Mutating a nanobody against a Curtobacterium DUF3168 protein

The target, a DUF3168 domain-containing protein from Curtobacterium: MSTTLATSDLTKLRDEITAAITAAGITAVAYLPDRLNPPLALVQPGSPYIEPSKTSRPGAVRWAIHHEVILLVAPGDKRHQTVSLDALIEDSLGALVPFGIDQVAQPYSLQIGQNGPSYFAARIQLTTTR

The starting binder, a 117-residue nanobody: QVQLVESGGGLVQSGDSLRLSCTASGRSISGYNVGWYRQAPGKRRELVADITTEDMLGYADSVKGRFTISRDNTKDTVYLQMNSLKPEDTAVYYCNAASNRDGLNYWGKGTQVTVSS

Predicted complex (target, then binder):
Amino acid sequence: MSTTLATSDLTKLRDEITAAITAAGITAVAYLPDRLNPPLALVQPGSPYIEPSKTSRPGAVRWAIHHEVILLVAPGDKRHQTVSLDALIEDSLGALVPFGIDQVAQPYSLQIGQNGPSYFAARIQLTTTR
Amino acid sequence: QVQLVESGGGLVQSGDSLRLSCTASGRSISGYNVGWYRQAPGKRRELVADITTEDMLGYADSVKGRFTISRDNTKDTVYLQMNSLKPEDTAVYYCNAASNRDGLNYWGKGTQVTVSS
């Protein structure tokens, strides 16, 4: 993989995704902050991060760039967490339309560190072609 | 290039424990997000647990409280401690390592876990 993509800077794309979520009124970061103040969106590279696009041709490679937006909500009872996460997902999807939404994976438990707190969370998977 | 080798699978009874190991060779595991996935016959591969380079640990709801993921960078190994196993945990378990910095994504060949009633 080359670090020089044809028309894009990876850092700029991550910043654009983060900015779109922030513009929707959601706290969004590209790295885990020292203190979590849910609700929060964390923008990370996907897995795989970058691969040749299915629309690529010999001599004309386009790149599929995958990101994962992790959404987490404040601790609380299960009903409040579910309602809060659904709302956060809905608002985030609205903001992320320009970025190639693939799917929202099944909600899961996200634990910070081996002995740290757990949060109810979701993953939104994005693919942007450049 | 990283090669991943899973071990620790086997046939056990409901309620038993197993510990899966995923050992990397070729490069240090410390720079990779590592996850355990599983696939049962006729089902899609699903995430079971993962651990990021920043020690964020994700668990599928079906395994939370029973399974624990951990990493030992000195041995280039990621473990999945699987307690209170159920027949529905029967699957091939795959280790995955992904790096944000170089875009590389590696899969192991998998290890079978079979849980009988």

The nanobody sat against the target's β-strands. Its CDR2 residues D55, L57 and Y59 paired backbone to backbone with target G113, Q111 and S109, while M56 lay against target L32, L42, L110 and I112. Binder D50 formed a salt bridge with target R123, and CDR3 rested on target P45 and P48. Numbering is sequential along each chain and follows no antibody scheme. All structures and binding outcomes here were predicted by computer, and none was measured. Each design was made from the best so far, called the template.

1. D102S replaced a CDR3 aspartate that had no consistent contact with the target. With this mutation, the predicted verdict for binding was essentially no change, and the starting sequence stayed the template. The serine only grazed target Y49, and binder D61 gained a salt bridge with target K78. In this pose, the mutated position was probably too peripheral to matter.

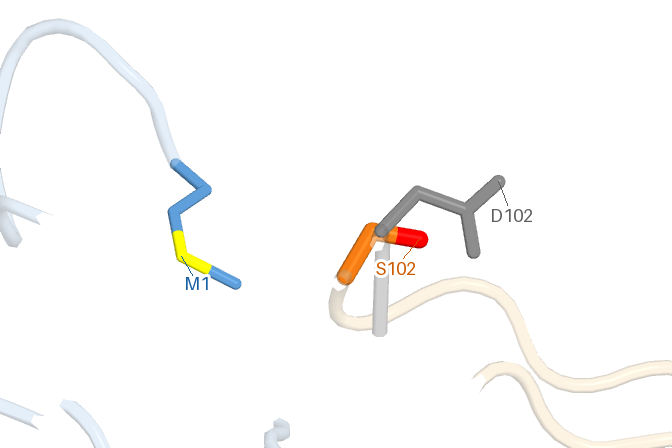
D102S with target M1, showing the old side chain in gray, the new one in orange and the target in blue. Throughout, dashed lines are the polar contacts of just the one model drawn; the discussion ignores those that don't recur across predictions.

2. E54K and L57H changed CDR2, where E54 had brushed target L32 and L57 had lain against target Q111 and G113. The takeaway from the prediction was that binding deteriorated sharply. No reliable pose emerged. Histidine may have been too polar for the leucine's place on the paired strand, though the charge reversal could also have been responsible.

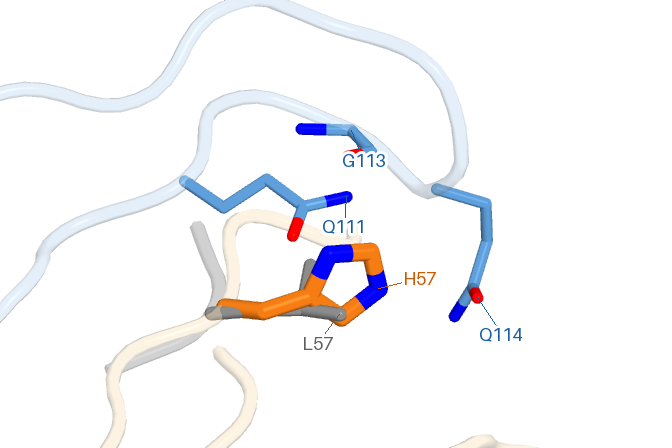
L57H laid onto the template's pose, beside target Q111, G113 and Q114.

3. R101P and G103S altered CDR3, where R101 had no lasting partner and G103 had skimmed target Y49 and I50. The pair was predicted to make binding stronger, and this became the template. The pose shifted: S103 packed against target P48 and hydrogen-bonded through its backbone to target E51, while P101 just reached target Q125. Binder N33 engaged target S47, although N100 left target P45. Replacing a flexible glycine and adding a proline may have steadied the loop, but their contributions could not be separated.

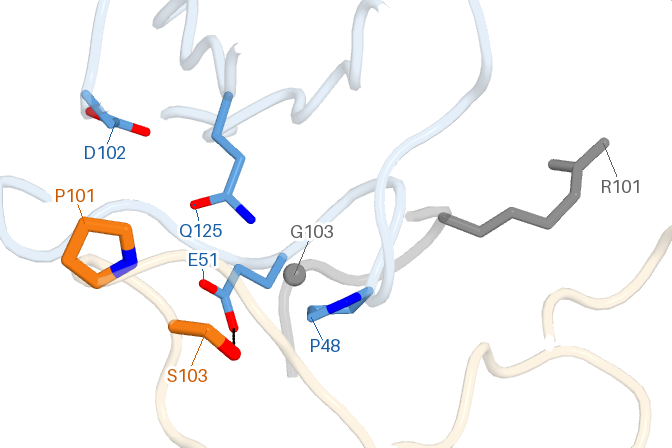
G103S and R101P with target P48, E51, D102 and Q125, the old binder laid onto the new pose.

4. L57V and D102N changed a leucine lying against target Q111 and Q114, and an aspartate close to the like charge of the target's own D102. The predicted effect was much weaker binding. The complex could not be modelled with confidence. Removing a repulsion would ordinarily help, so suspicion fell on the shorter valine.

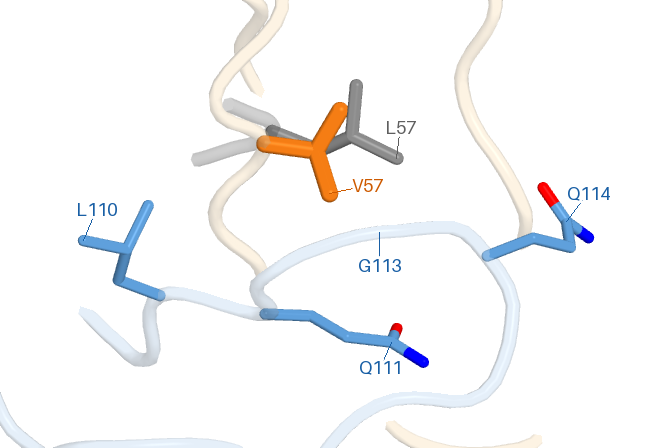
L57V with target L110, Q111, G113 and Q114.

5. N33S, Y59D and S103E spanned all three CDRs. N33 had engaged target S47, Y59 had paired with target S109, and S103 had met target P48 and E51. The computed verdict was severe impairment, with no dependable pose. A glutamate near target E51 could have been repelled, and aspartate suits a strand poorly, but no single cause was isolated.

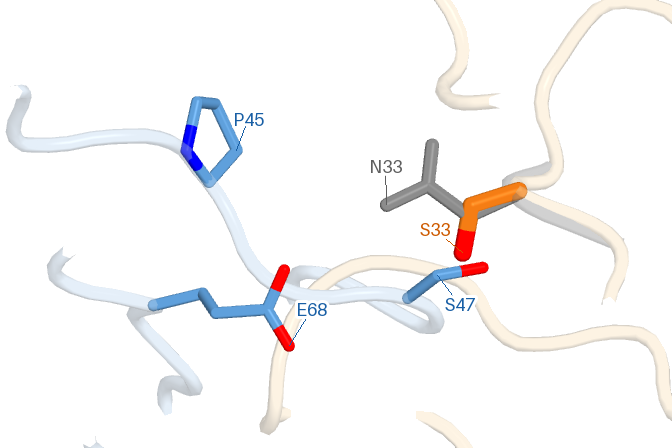
N33S laid onto the template's pose, with target P45, S47 and E68.

6. L57T and P101D replaced the CDR2 leucine lying on target Q111 and Q114 and the CDR3 proline that grazed target Q125. The takeaway was that predicted binding fell steeply, and the binder's placement became uncertain. Threonine offers less nonpolar surface than leucine, and aspartate lacks proline's backbone constraint, so either might have loosened the interface.

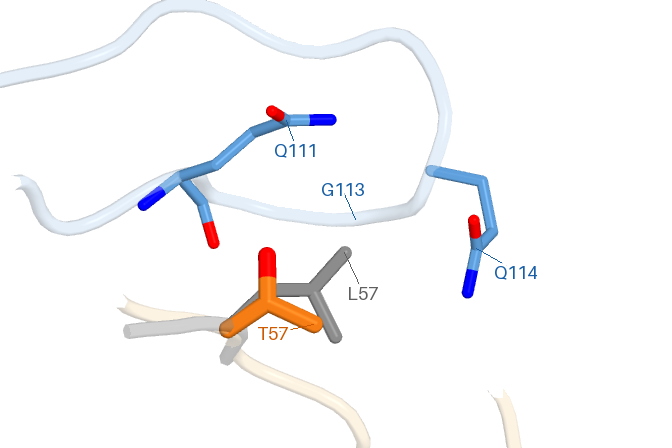
L57T laid onto the template's pose, with target Q111, G113 and Q114.

7. Y59W alone enlarged the CDR2 residue whose backbone paired with target S109. The mutation was predicted to make binding far weaker, and no convincing pose was found. Tryptophan can make the same backbone bond, so that contact did not explain the loss. Perhaps the larger ring could not fit beside the paired strands.

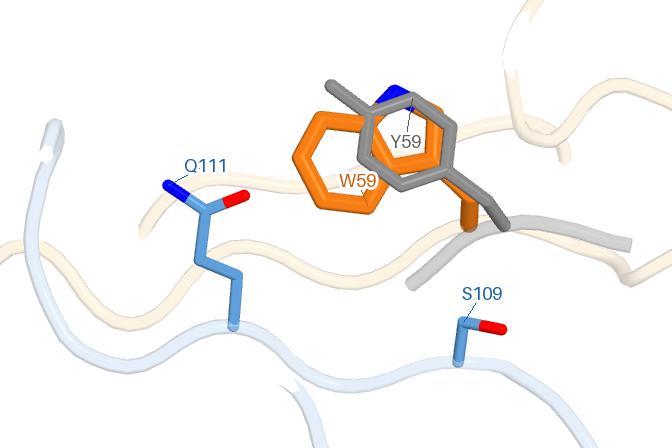
Y59W with target S109 and Q111.

8. N100L and S103R changed CDR3, where N100 had rested on target H66 and S103 had contacted target P48 and E51. The modelled effect was that binding got much weaker. In a shifted pose, L100 met target P45 and Y49, and R103 met target I50 and W63. Binder N33 lost target S47, and M56 lost target I70. The new side chains seemed to find partners at the expense of the wider fit.

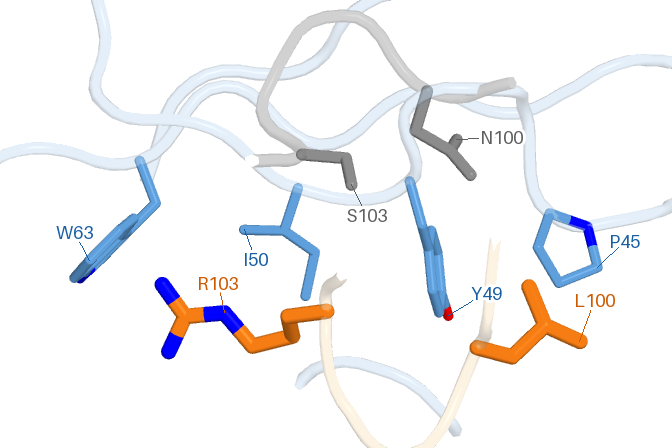
N100L and S103R with target P45, Y49, I50 and W63, the old binder laid onto the new pose.

9. D55K and Y59L changed both ends of the CDR2 pairing, opposite target G113 and S109. The predicted verdict was a large loss of binding, with no trustworthy pose to inspect. Although these bonds ran through the backbone, one or both of the original side chains may have helped hold the strand in shape.

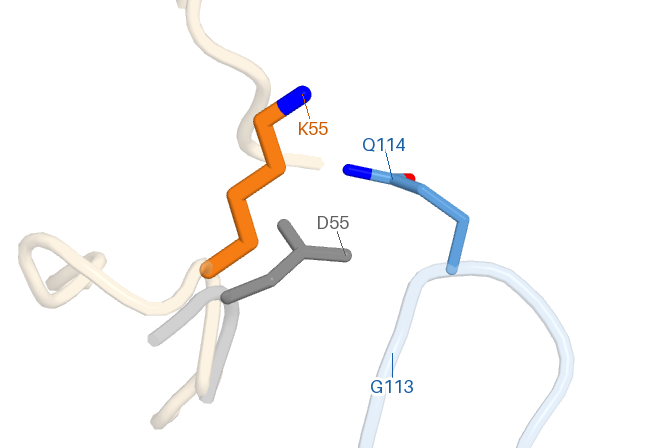
D55K laid onto the template's pose, with target G113 and Q114.

10. G58E, N100F and P101D came together. G58 in CDR2 had lightly contacted target Y108, S109 and R123, N100 had lain on target H66, and P101 had grazed target Q125. The computed takeaway was that binding deteriorated. The pose moved, with E58 against target Y108, F100 against target P45 and D101 unengaged. E58 formed a salt bridge with target R123, but binder D50 lost its own, and N33 let go of target S47. The new bridge therefore looked like an exchange with little net benefit.

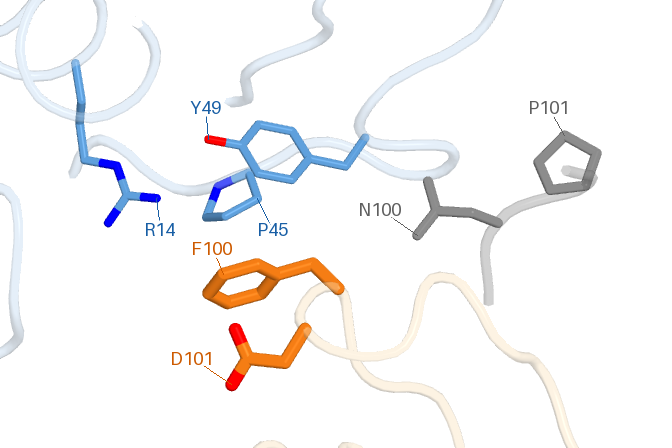
N100F and P101D with target R14, P45 and Y49, the old binder laid onto the new pose.

11. G31T, D102S and L104S changed an unengaged CDR1 glycine, the aspartate near target D102, and a leucine whose backbone bonded to target E51. Together they were predicted to strengthen binding, and all three passed into the template. Binder S102 hydrogen-bonded to target D102 and packed against target T127. S104 kept the backbone bond to target E51 and added one from its side chain, while T31 only brushed target S47. Hydroxyls plausibly suited this acidic patch better than a carboxylate or a hydrocarbon. D102S had been neutral in design 1, so any benefit from it presumably needed the shifted pose or the accompanying mutations.

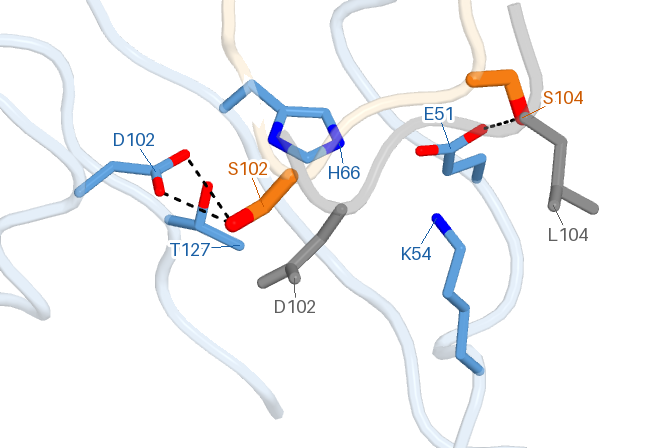
D102S and L104S with target E51, K54, H66, D102 and T127.

12. A98G removed a methyl group at the base of CDR3, where the alanine had made glancing contact with target S47. The predicted effect was stronger binding, and this design became the template. Glycine itself added no contact, but neighbouring S99 now packed against target G46 and E68, while N100 came off target H66. The extra room or backbone freedom probably let S99 settle closer.

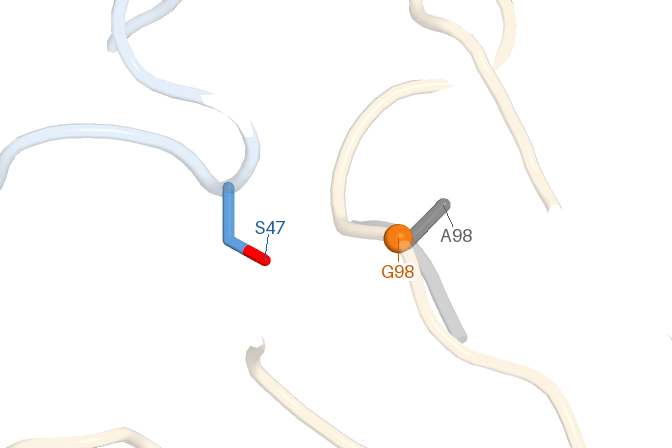
A98G with target S47.

13. Y32W, S99N and S103D enlarged residues around the target's G46–P48 loop. Y32 had skimmed target S47 and P48, S99 had nestled against target G46, S47 and E68, and S103 had lain on target P48 and H66. The modelled verdict was severe impairment. W32 packed against target P48 and N99 kept the backbone pairing with target S47, but D103 sat near the negative charges of target E51 and D102. Binder N100 also lost its bonds to the backbone of target H67 and L126. Repulsion and crowding were both plausible causes.

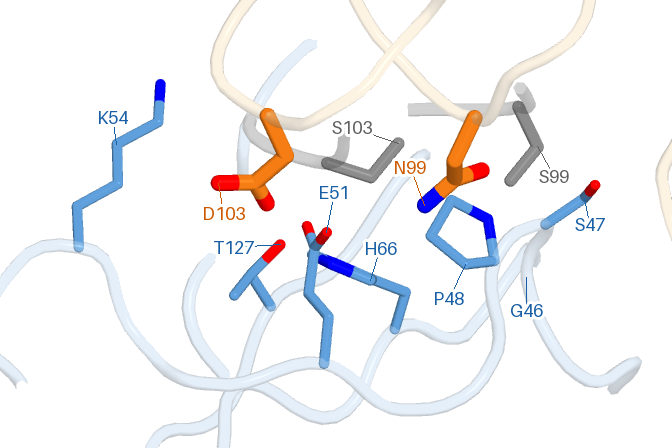
S99N and S103D with target G46, S47, P48, E51, K54, H66 and T127.

14. T31N and N100D replaced a threonine that brushed target S47 and an asparagine that bonded to the backbone of target H67 and L126. The takeaway was that predicted binding declined. N31 remained marginal, whereas D100 lost those bonds and lay against the like charge of target D102. Binder S99 and P101 lost packing too. N100D seemed the likelier cause, since aspartate cannot donate hydrogen bonds as an amide does.

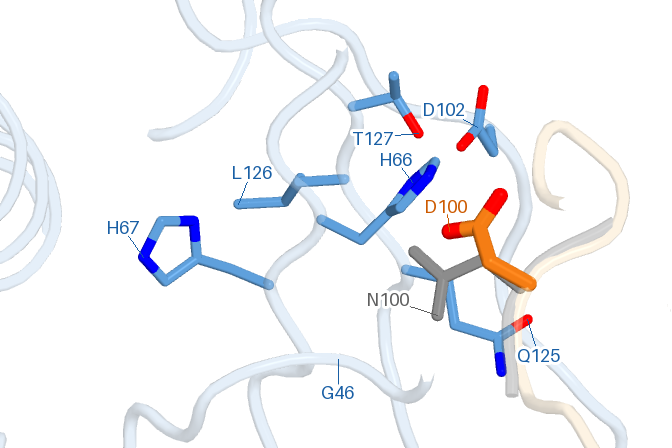
N100D with target G46, H66, H67, D102, Q125, L126 and T127.

15. D50S and S102A removed the carboxylate paired with target R123 and the hydroxyl bonded to target D102. These mutations were predicted to weaken binding. Both new residues made only faint contact with those partners, and a new hydrogen bond from binder N100 to target D102 apparently failed to compensate. Either loss could have accounted for the decline.

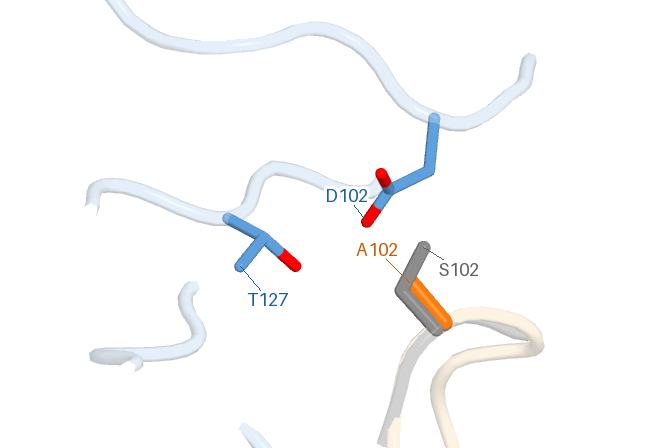
S102A with target D102 and T127.

16. V34M, L57M and G98L changed a CDR1 valine with no regular target contact, the leucine spanning target Q111, G113 and Q114, and the glycine beside target S47. The computed effect was far weaker binding. M34 stayed unengaged, and M57 kept its backbone pairing but packed only against target G113. The backbones of L98 and N100 now bonded to target S47, while S99 lost its pairing there, suggesting that bulk at position 98 had pushed CDR3 out of register.

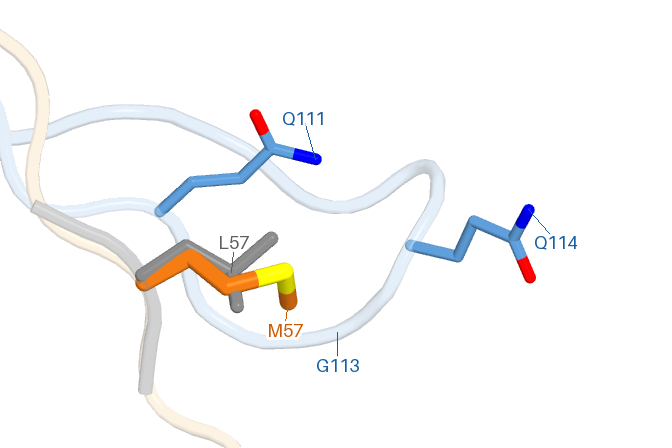
L57M with target Q111, G113 and Q114.

17. L57V, this time alone, shortened the side chain lying across target Q111, G113 and Q114. The predicted verdict was a large impairment. Valine kept its backbone bond and packing with target Q111 but no longer covered the other two. Binder framework residue I69 lost its backbone bond to target Q114, and S99 came off target G46. Leucine's reach and shape appeared to matter beyond the strand pairing itself.

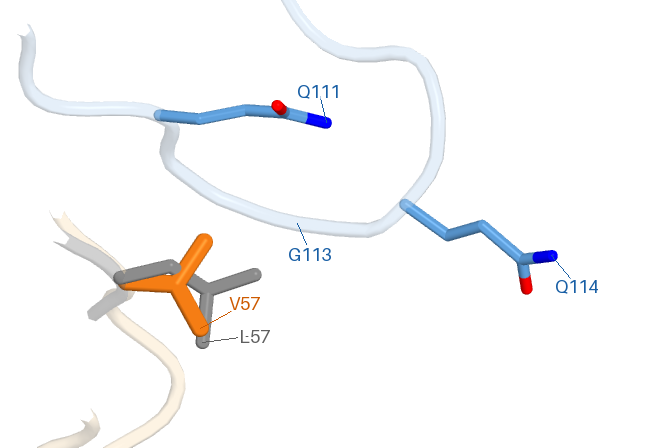
L57V with target Q111, G113 and Q114.

18. E54D, L57I and S103N were all conservative mutations. E54 had grazed target Q44, L57 had covered target Q111, G113 and Q114, and S103 had rested on target P48 and H66. The takeaway was that computed binding deteriorated greatly. D54 stayed peripheral, and N103 hydrogen-bonded to target H66 but left target P48. I57 kept the strand pairing yet packed only against target Q114, to which binder I69 again lost its bond. The resemblance to valine suggested that β-branching fitted poorly here, though the other mutations may have contributed.

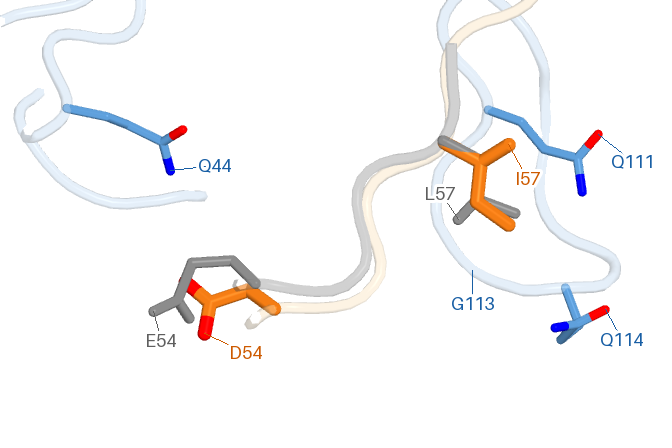
L57I and E54D with target Q44, Q111, G113 and Q114.

The best overall was design 12, which carried G31T, A98G, R101P, D102S, G103S and L104S. It was predicted to bind far better than the start, with a confidently modelled interface.

Its sequence: QVQLVESGGGLVQSGDSLRLSCTASGRSISTYNVGWYRQAPGKRRELVADITTEDMLGYADSVKGRFTISRDNTKDTVYLQMNSLKPEDTAVYYCNAGSNPSSSNYWGKGTQVTVSS

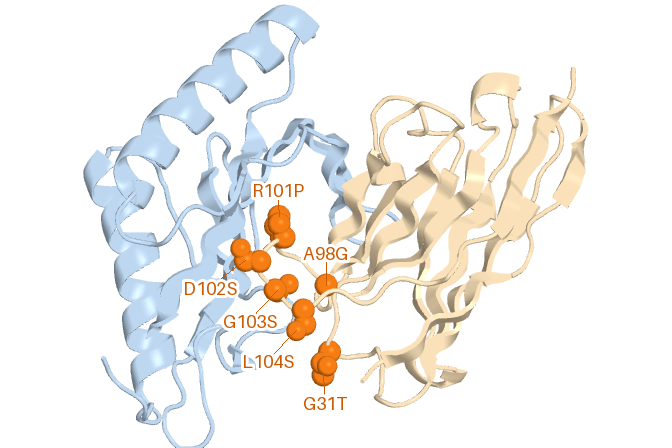
The final complex, with the target in pale blue, the binder in pale orange and side chains that differ from the start as orange spheres.

The predictions favored a binder that held this target with both CDR2 and CDR3. In CDR2, that meant backbone pairing from D55, L57 and Y59 to the target's S109–G113 stretch, a hydrophobic M56 against target L42, I70, L110 and I112, and an acidic D50 facing target R123. Leucine at 57 and tyrosine at 59 were best left alone: every design that replaced either fared far worse, including the single mutations L57V and Y59W.

In CDR3, the predictions favored small, uncharged residues: glycine at 98, serine at 99 against target G46 and S47, an amide at 100 to bond with the target backbone, proline at 101, and serines at 102 to 104 by the acidic patch of target E51 and D102. Only the glycine's benefit was shown in isolation. The changes to avoid, judging from combined mutations, were negative charge near that patch, larger side chains at binder positions 98 to 100 or 103, and new contacts gained by displacing existing ones.